# Reading an acidic surface: an antibody against acyl carrier protein

The target is acyl carrier protein from *Lactobacillus johnsonii*, a small helical protein that carries growing fatty acid chains during their synthesis. The chain shown may be one domain of it.

Target sequence: MTEEEIFNKIADMISERFSIDRDKITKDLNFQNDLDADSIDFVELVMDLEDTFGAEIPDDDAEKLQTVGEAVEYIKSHQN

The site is a helical face with neighboring loops. Acidic residues such as Asp38, Asp41, Glu44, Glu50 and Asp51 lie around a greasy patch of Ile40, Val43 and Met47. To one side are Arg17, Phe18 and Ser19.

The binder is an antibody Fv with a heavy chain (HC) and a light chain (LC), each numbered sequentially from its first residue. It starts as the first parent sequence.

Starting design: VH: QVQLQESGAEVMKPGASVKISCKATGYTLSRYSYEWVKQRPGHGLEWIGEIFTRRGLTYYNEKFKGKATFTADTSSNTAYMQLSSLTSEDSAVYYCARTYKTEQYWGQGTTLTVSS VL: DIELTQSPATLSVTPGDSVSLSCRASQSVRRSLHWYQQKSHESPRLLIKYASTLESGIPSRFSGSGSGTDFTLSINSVETEDFGMYFCQQRSQIPRTFGGGTKLEIK

In silico complex, binder last:
Amino acid sequence: MTEEEIFNKIADMISERFSIDRDKITKDLNFQNDLDADSIDFVELVMDLEDTFGAEIPDDDAEKLQTVGEAVEYIKSHQN
Amino acid sequence: QVQLQESGAEVMKPGASVKISCKATGYTLSRYSYEWVKQRPGHGLEWIGEIFTRRGLTYYNEKFKGKATFTADTSSNTAYMQLSSLTSEDSAVYYCARTYKTEQYWGQGTTLTVSS
Amino acid sequence: DIELTQSPATLSVTPGDSVSLSCRASQSVRRSLHWYQQKSHESPRLLIKYASTLESGIPSRFSGSGSGTDFTLSINSVETEDFGMYFCQQRSQIPRTFGGGTKLEIK
């Protein structure tokens, strides 16, 4: 998948899950600060990423993902 | 379709323990979480907590720490809640629920009656 | 814990009436307020998520509004299948909490 395709999937997922206007989602969006997510919400978001992309995201990697852009880069770099 | 099937109704004596199960079927998704909710007439709905089966993470409402214990068997897509030291205040309907993608799925409820 | 207060406790209406149910939070839950329907002897069913987003498969006569501490569930032209209990839930903080419910019953 291209970077653009990955971004669009992540942005659609966030828009749907948190009921946020799709046009307001950028690579700079911060999961904790901009989504007001608690620790449960973040774990759920990571699990949604794994399901959507058929990936496994170790806890050490997951805790480093702070923005949409970082998630896009992670998915892009871990696809075969 | 995802379906959540809970174990059957239980009648227990005070001081006993009980283990309620919640099995997911329809999709083989061992990666999702299970939430537990207590419903008692006059007390409404109470969130007990949540277990993330793949990660082994548990989150408890402080009110239920020491009362409820969550476990799971990821190979069978089944979550469990054990309630210990039962009292009449534990008599309720217990629901499991889980979110799959953007949809929420609920079990049918397990009725627990604790009487002497 | 965030306390949710629902009012009124009971609404008695005739099919075709339009109604509004209130949920007030003890502190801001921003938009993280969700509405559930529960019919007799059934599990709760999610209607509205994030204050105003209609869950898939829920009729468009249901709508939600509000943010912060004051929230409203509206039912436009109540149908006979709508009678039952309605609960609000906040998911802004742990523990998640529910309101005490509003019973919608036939007049």
């Amino acid at each position: 998948m291209t970077e653009e395709e990955i971004f669009n999937k992540i942005a659609d997922m966030i828009s749907e899950r948190f009921s946020i206007d799709r046009d307001k989602i950028t690579k700079d969006l911060n999961f904790q600060n901009d989504l007001d997510a608690d620790s449960i919400d973040f774990v759920e978001l990571v699990m949604d990423l794994e399901d959507t992309f058929g990936a496994e995201i170790p806890d050490d990697d997951a805790e480093k993902l702070q923005t949409v852009g970082e998630a896009v880069e992670y998915i892009k770099s871990h696809q075969n | 379709q995802v379906q959540l099937q809970e174990s059957g109704a239980e009648v227990m004596k005070p001081g006993a323990s009980v283990k309620i199960s919640c099995k997911a079927t329809g999709y083989t998704l061992s990666r999702y979480s299970y939430e537990w909710v207590k419903q008692r007439p006059g007390h409404g709905l109470e969130w007990i907590g949540e277990i993330f089966t793949r990660r082994g993470l548990t989150y408890y409402n402080e009110k239920f720490k020491g009362k409820a214990t969550f476990t799971a068997d990821t190979s069978s897509n089944t979550a469990y809640m054990q309630l210990s030291s039962l009292t009449s205040e534990d008599s309720a309907v217990y629901y499991c629920a889980r979110t799959y993608k953007t949809e929420q799925y609920w079990g049918q409820g397990t009725t627990l009656t604790v009487s002497s | 814990d965030i306390e949710l207060t629902q009012s009124p406790a009971t609404l008695s209406v005739t099919p075709g009436d339009s109604v509004s149910l209130s949920c007030r939070a003890s502190q801001s839950v921003r938009r993280s307020l969700h509405w559930y329907q529960q019919k007799s002897h059934e599990s709760p069913r999610l209607l509205i998520k994030y204050a105003s987003t209609l869950e898939s498969g829920i009729p468009s006569r249901f709508s939600g509004s509000g943010s912060g501490t004051d929230f409203t569930l509206s039912i436009n032209s109540v149908e006979t299948e709508d009678f039952g209990m309605y609960f609000c839930q906040q998911r802004s903080q742990i523990p998640r909490t529910f309101g005490g419910g509003t019973k919608l019953e036939i007049k």

The structures are modelled, and each verdict on binding is computed from the predicted interface, not measured.

## HC Thr99 to Pro with LC Tyr50 to Met

What happens when CDR-H3 gains a rigid proline at HC 99 while CDR-L2 swaps an aromatic ring for a flexible thioether at LC 50?

The variant is predicted to bind about as well as the parent sequence, which stays in place. HC Thr99 has no steady partner, and Pro99 only grazes the target's Glu44. LC Met50 still packs against the target's Phe18 and Ser19, as Tyr50 does, probably because both side chains are large and can make nonpolar contact.

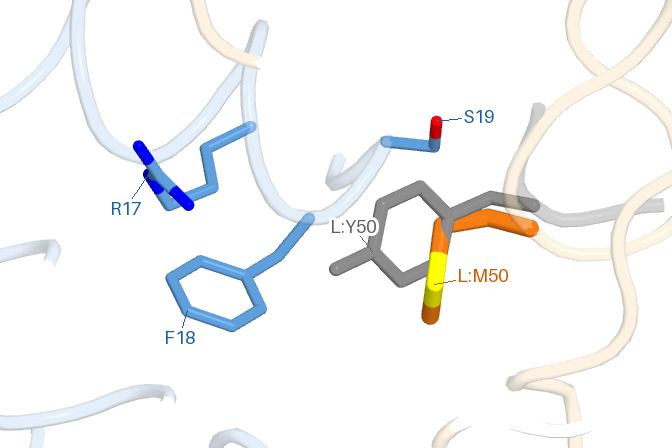
LC Tyr50 to Met beside the target's Arg17, Phe18 and Ser19, with the old side chain gray, the new one orange and the target's residues blue. Dashes in these pictures mark polar contacts in a single prediction; a bond that most other predictions lack is treated as absent in the text.

## HC Ser33 to Met with LC Arg96 to Met

Can methionine serve at both HC Ser33 in CDR-H1 and LC Arg96 in CDR-L3?

This variant is a much poorer predicted binder, so both mutations are dropped. In the parent sequence, HC Ser33 sits lightly against the target's Glu44, while LC Arg96 forms salt bridges with Asp38 and Asp41 and packs on Ile40. The model finds no reliable placement for the variant. Losing the positive charge at LC 96 is a likely factor, but the two mutations are not separated.

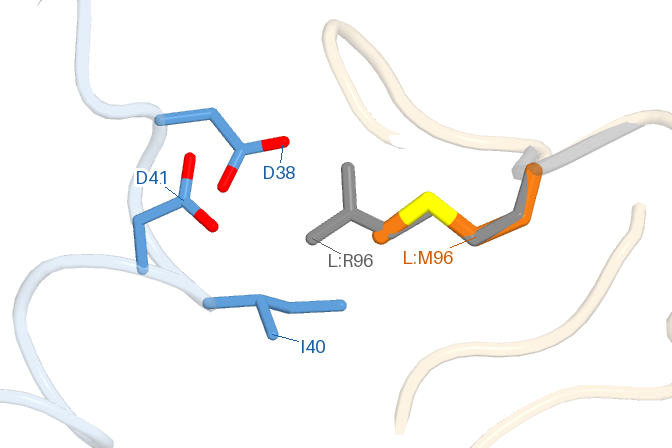
LC Arg96 to Met, laid onto the earlier design's pose, near the target's Asp38, Ile40 and Asp41.

## HC Phe52 to Tyr

Does one added hydroxyl matter at HC Phe52 in CDR-H2?

The variant is predicted to diminish binding severely, and Phe52 stays. In the parent sequence that ring packs on the target's Ile40, Val43, Glu44 and Met47. With Tyr52, the predicted complex is no longer dependable. The added polar group may sit poorly in a mostly nonpolar contact.

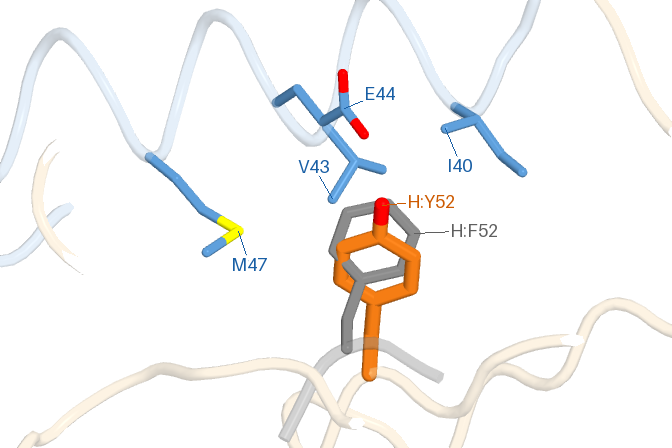
HC Phe52 to Tyr beside the target's Ile40, Val43, Glu44 and Met47.

## HC Tyr59 to Asn with LC Tyr50 to Lys

What if two tyrosines in the second CDR loops, one on each chain, become polar or charged?

The result is a poorer predicted binder, and both tyrosines are kept. HC Tyr59 packs on the target's Ile40, and LC Tyr50 packs on Phe18 and Ser19. The variant has no trustworthy predicted pose, so its new contacts can't be read. The loss of two aromatic surfaces is a plausible cause, though the pair can't show which matters more.

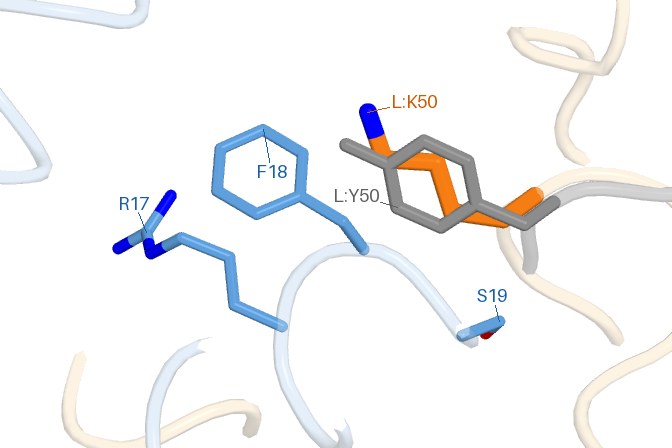
LC Tyr50 to Lys, laid onto the earlier design's pose, near the target's Arg17, Phe18 and Ser19.

## LC Arg31 to Thr with LC Arg96 to Val

Can the light chain do without two arginines, one in CDR-L1 and one in CDR-L3?

Binding is predicted to fall sharply, and the parent sequence carries on unchanged. Its LC Arg31 side chain hydrogen-bonds to the backbone of the target's Phe18 and Ser19, while LC Arg96 bridges Asp38 and Asp41. The variant settles into no convincing arrangement. Removing two positive charges from an acidic surface probably hurts, but the share of each is unknown.

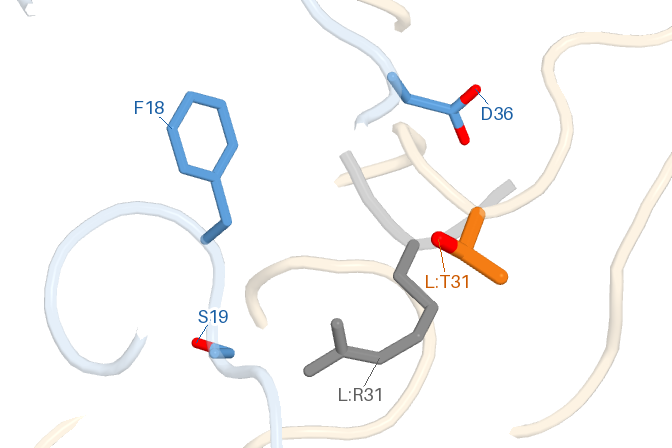
LC Arg31 to Thr near the target's Phe18, Ser19 and Asp36.

## HC Tyr32 to Gly with HC Arg55 to Leu

How does the heavy chain fare with no side chain at HC 32, in CDR-H1, and a greasy one at HC 55, in CDR-H2?

It becomes a much poorer predicted binder, and neither mutation is carried forward. HC Tyr32 makes only slight contact with the target's Met47 and Asp51. HC Arg55 does more, with salt bridges to Glu50 and Asp59 and a hydrogen bond to the backbone of Ile57. Leucine can't make those polar contacts, which may contribute, but the pose is unreliable and the mutations came together.

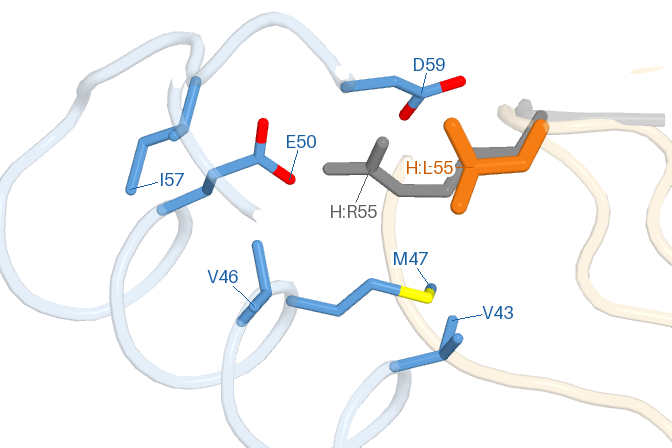
HC Arg55 to Leu, laid onto the earlier design's pose, near the target's Val43, Val46, Met47, Glu50, Ile57 and Asp59.

## LC Thr53 to Ile

Would a greasier side chain work at LC Thr53 in CDR-L2?

No: the variant is a poorer predicted binder, and Thr53 remains. Threonine hydrogen-bonds to the target's Ser19 and packs against it. Isoleucine only skims Glu16 and Ser19, and nearby LC Tyr50 also loses its packing on Ser19. The likely problem is that isoleucine's side chain can't hydrogen-bond.

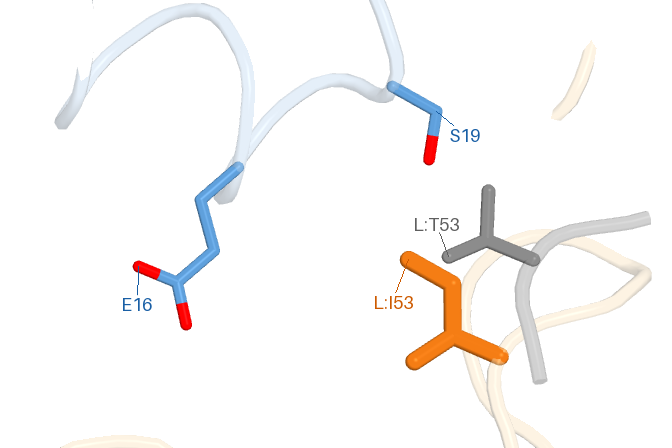
LC Thr53 to Ile near the target's Glu16 and Ser19.

## HC Thr99 to Arg

Proline has already been tried at HC 99 in CDR-H3, so what does a long, positively charged side chain do there?

It is predicted to boost binding, and Arg99 joins the parent sequence. Thr99 has no steady contact with the target, whereas Arg99 forms a salt bridge with Glu44. It also comes close to the target's Arg17, a like charge that should be unfavorable. The gain suggests that the attraction to Glu44 outweighs that cost.

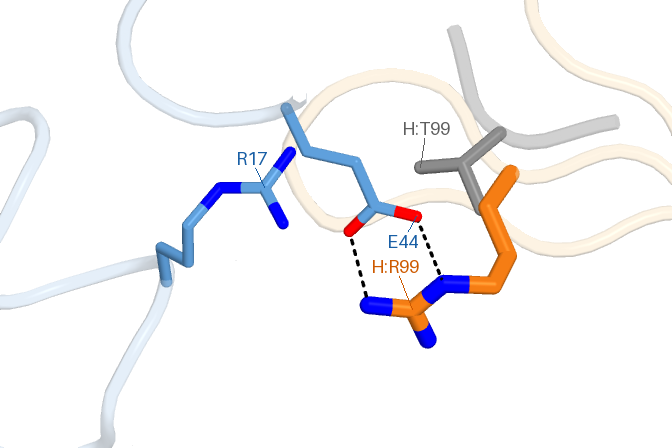
HC Thr99 to Arg between the target's Arg17 and Glu44.

## HC Phe52 to Arg

With acidic residues all around, could HC Phe52 in CDR-H2 be an arginine instead?

The variant is a far poorer predicted binder, and phenylalanine stays again. Phe52 covers the target's Ile40, Val43, Glu44 and Met47, and with arginine the model offers no firm pose. Glu44 is nearby, but a charged side chain probably suits the three nonpolar neighbors badly.

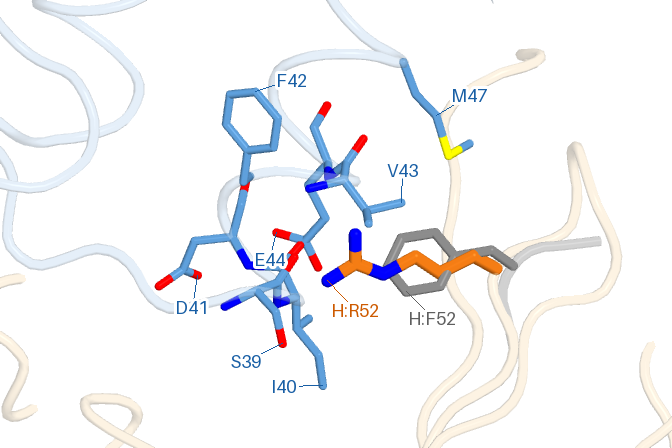
HC Phe52 to Arg, laid onto the earlier design's pose, among the target's Ser39, Ile40, Asp41, Phe42, Val43, Glu44 and Met47.

## LC Ser32 to Asn

Does a longer polar side chain help at LC Ser32 in CDR-L1?

Predicted binding is essentially unchanged, so the parent sequence keeps its serine. Ser32 only touches the edge of the target's Asp36. Asn32 packs on Asp36 and hydrogen-bonds to both its side chain and its backbone. The contacts don't explain why these additions bring no predicted gain.

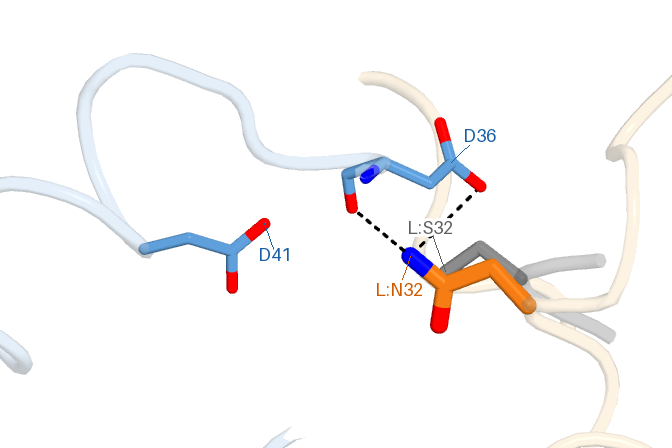
LC Ser32 to Asn near the target's Asp36 and Asp41.

## LC Gln93 to Asn

What does shortening an amide side chain do at LC Gln93 in CDR-L3?

The variant ranks level with the parent sequence, and Gln93 is retained. Either residue makes only marginal contact with the target's Asp38. Across the interface, HC Arg55 loses its packing on Met47, without a visible penalty. This position seems to have little influence, at least for these two similar side chains.

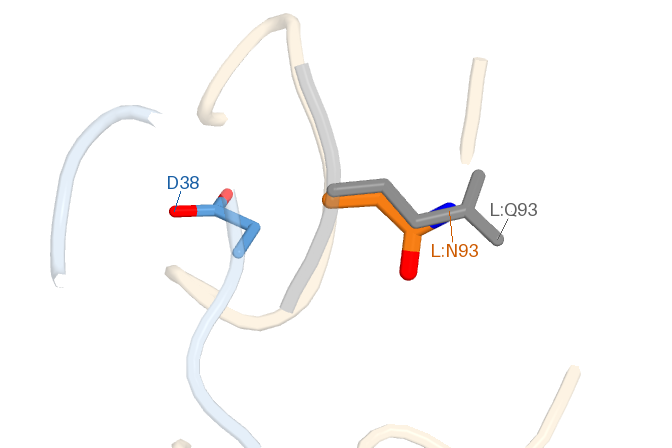
LC Gln93 to Asn near the target's Asp38.

## LC Arg96 to Lys

If LC Arg96 in CDR-L3 keeps its positive charge but becomes lysine, does the interface hold?

It does not: this is a much poorer predicted binder, and Arg96 is kept. Arginine bridges the target's Asp38 and Asp41 and packs on Ile40, while the lysine variant has no dependable pose. Lysine is also positive, so charge alone appears insufficient. Arginine's larger, flatter charged group may be better able to serve two acids.

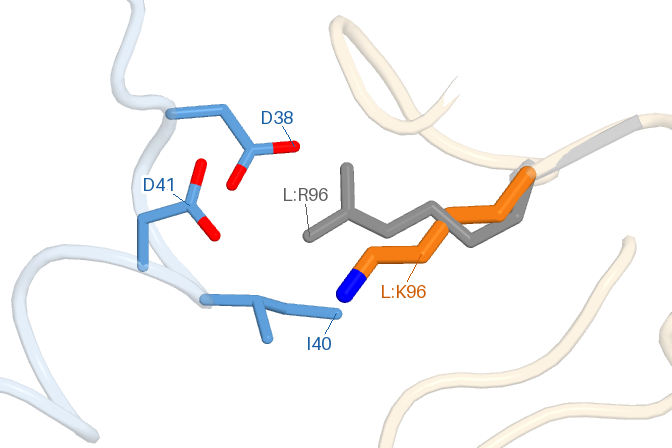
LC Arg96 to Lys, laid onto the earlier design's pose, near the target's Asp38, Ile40 and Asp41.

## LC Tyr50 to Val

How small can the nonpolar side chain at LC 50 in CDR-L2 become?

Valine makes a poorer predicted binder, and tyrosine stays. Tyr50 packs on the target's Phe18 and Ser19, but Val50 reaches only Ser19, as might be expected from its smaller size. Other contacts shift too: LC Arg30 loses its salt bridge with Asp36 and LC Thr53 its packing on Ser19, while HC Arg54 gains a salt bridge with Glu56.

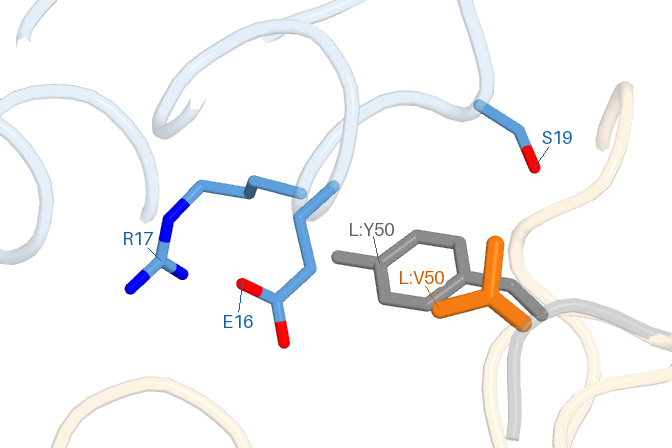
LC Tyr50 to Val, with the old binder laid onto the new pose, near the target's Glu16, Arg17 and Ser19.

## HC Glu50 to His

What changes when HC Glu50 in CDR-H2 gives up its negative charge for a histidine ring?

This variant is a far better predicted binder, and His50 enters the parent sequence. Glu50 lies close to the target's Glu44, where two negative charges should repel. His50 instead packs on Ile40, and HC Ser33 gains a hydrogen bond to Glu44. Relief from that repulsion is the simplest likely reason.

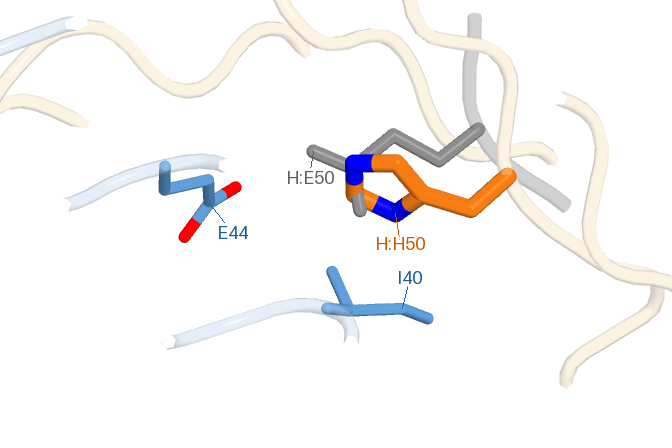
HC Glu50 to His near the target's Ile40 and Glu44.

## HC Leu29 to Ser

Does it matter whether HC Leu29 in CDR-H1 is greasy or polar?

The predicted difference is negligible, so leucine stays. Leu29 has no steady target contact, and Ser29 just brushes Asp51. HC Lys101 gains a salt bridge with Asp51 and LC Tyr50 gains packing on Asp36, yet the contacts don't show why these bring no advantage.

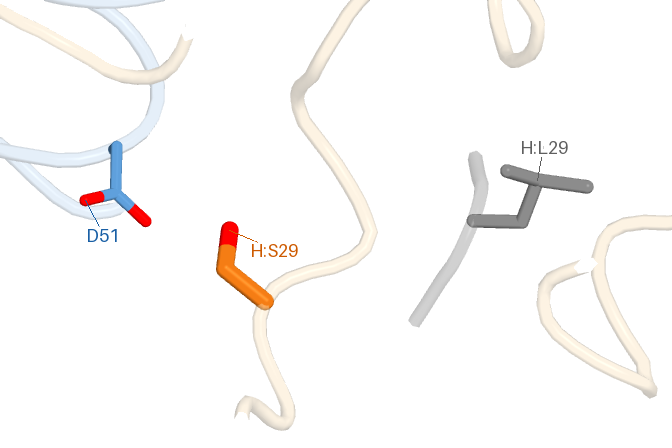
HC Leu29 to Ser, with the old binder laid onto the new pose, near the target's Asp51.

## HC Thr28 to Ile with HC Arg55 to Tyr

What if HC Thr28 in CDR-H1 turns greasy while HC Arg55 in CDR-H2 trades its charge for an aromatic ring?

Together they make a better predicted binder, and both join the parent sequence. Residue 28 has no steady target contact before or after. At 55, arginine's salt bridges with Glu50 and Asp59 give way to tyrosine's packing on Val43, Met47 and Glu50, plus a hydrogen bond to Glu50. Tyrosine's mix of ring and hydroxyl may suit this mixed surface, though the pair leaves the credit unassigned.

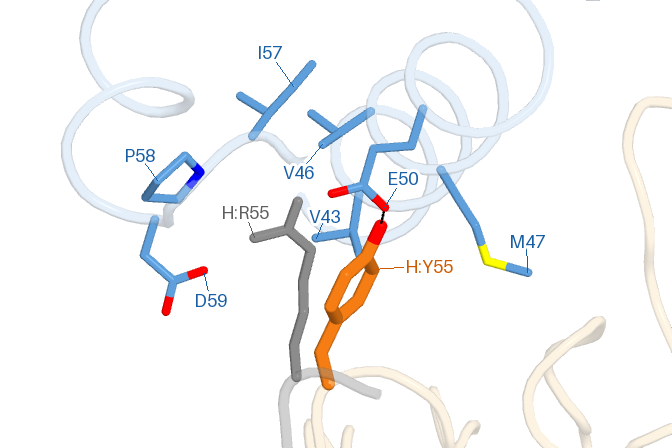
HC Arg55 to Tyr near the target's Val43, Val46, Met47, Glu50, Ile57, Pro58 and Asp59.

## HC Tyr55 to Trp with LC Arg31 to Lys

Can HC 55 in CDR-H2 take a larger ring while LC 31 in CDR-L1 takes a different positive side chain?

The variant is predicted to bind far less well, and both mutations are left behind. Trp55 packs on the target's Val43, Val46 and Asp59, but the hydrogen bond to Glu50 is gone. LC Lys31 merely approaches Asp36, whereas Arg31 hydrogen-bonds to the backbone of Ser19. HC Arg54 also loses its salt bridge with Asp51, although HC Arg31 gains one with Glu50. These changes don't fully explain so large a drop, nor say which mutation drives it.

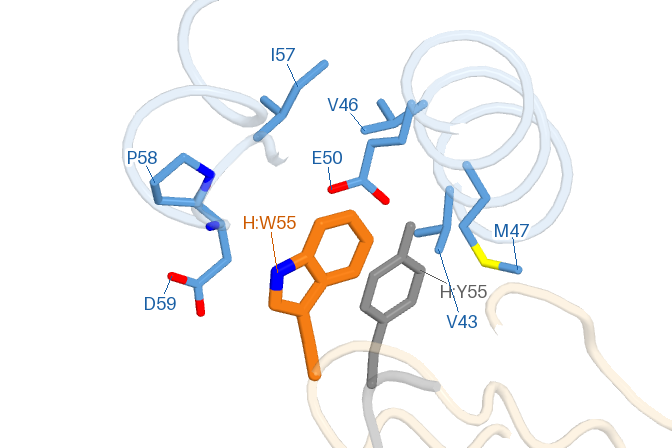
HC Tyr55 to Trp near the target's Val43, Val46, Met47, Glu50, Ile57, Pro58 and Asp59.

## HC Tyr55 to Ala

How much does the side chain at HC Tyr55 in CDR-H2 contribute on its own?

Cutting it back to alanine is predicted to diminish binding, so Tyr55 stays. Alanine has no steady contact, which removes the packing on Val43, Met47 and Glu50 and the hydrogen bond. HC Arg31 gains salt bridges with Glu50 and Glu56, but these evidently don't compensate. With nothing else mutated, the tyrosine side chain itself appears useful.

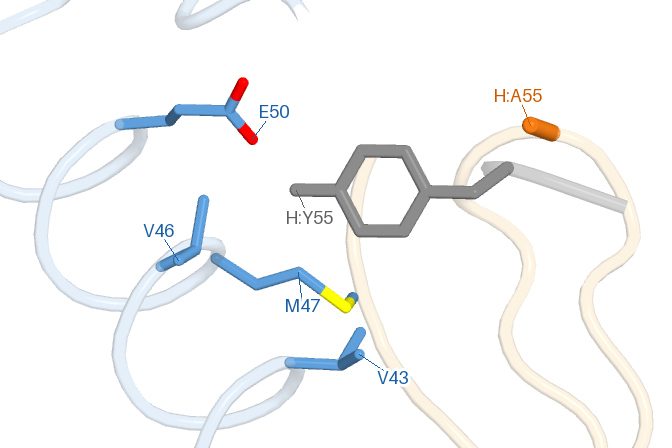
HC Tyr55 to Ala near the target's Val43, Val46, Met47 and Glu50.

## The best design

The best design is the parent sequence as it now stands, with HC Arg99, His50, Ile28 and Tyr55. It is a far better predicted binder than the starting design.

Final design: VH: QVQLQESGAEVMKPGASVKISCKATGYILSRYSYEWVKQRPGHGLEWIGHIFTRYGLTYYNEKFKGKATFTADTSSNTAYMQLSSLTSEDSAVYYCARRYKTEQYWGQGTTLTVSS VL: DIELTQSPATLSVTPGDSVSLSCRASQSVRRSLHWYQQKSHESPRLLIKYASTLESGIPSRFSGSGSGTDFTLSINSVETEDFGMYFCQQRSQIPRTFGGGTKLEIK

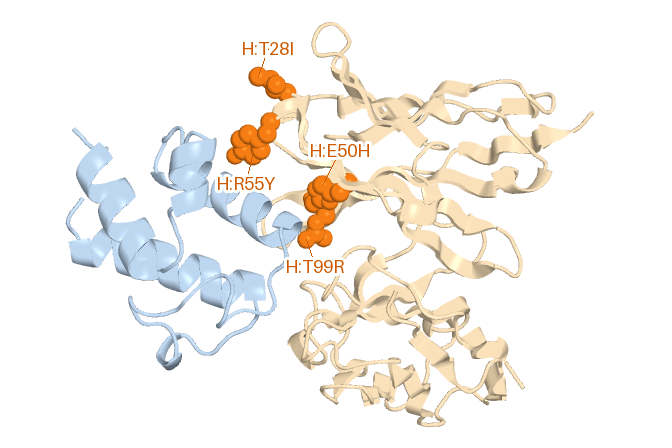
The whole final complex, with the target pale blue, the binder pale orange and the side chains that differ from the start shown as orange spheres.

## What this target wants from a binder

The predictions favor a nonpolar center with well-placed positive charge around it. HC Phe52 anchors that center over Ile40, Val43 and Met47, and neither tyrosine nor arginine replaces it. HC His50 is favored over glutamate, which puts a negative charge near Glu44.

Around the center, arginine is favored at HC 99, where it can reach Glu44, and at LC 96, where it meets Asp38 and Asp41. Lysine fails at LC 96 even as a lone mutation, so matching the charge is not enough. LC Arg31 also looks worth keeping, but both of its replacements were tested alongside other mutations.

HC 55 favors tyrosine over alanine. Its advantage over arginine is less certain because Ile28 arrived with it, and the poor results with leucine and tryptophan also came from paired mutations.

On the light chain, LC 50 favors a large side chain with nonpolar surface: tyrosine is preferred to valine, and methionine holds level in a paired test. LC Thr53 is favored over isoleucine, in keeping with its hydrogen bond to Ser19.

The main things to avoid are negative charge facing Glu44, polar or charged replacements for HC Phe52, and the loss of LC Arg96. Extra contacts are no guarantee either: LC Asn32 gains several without any predicted improvement.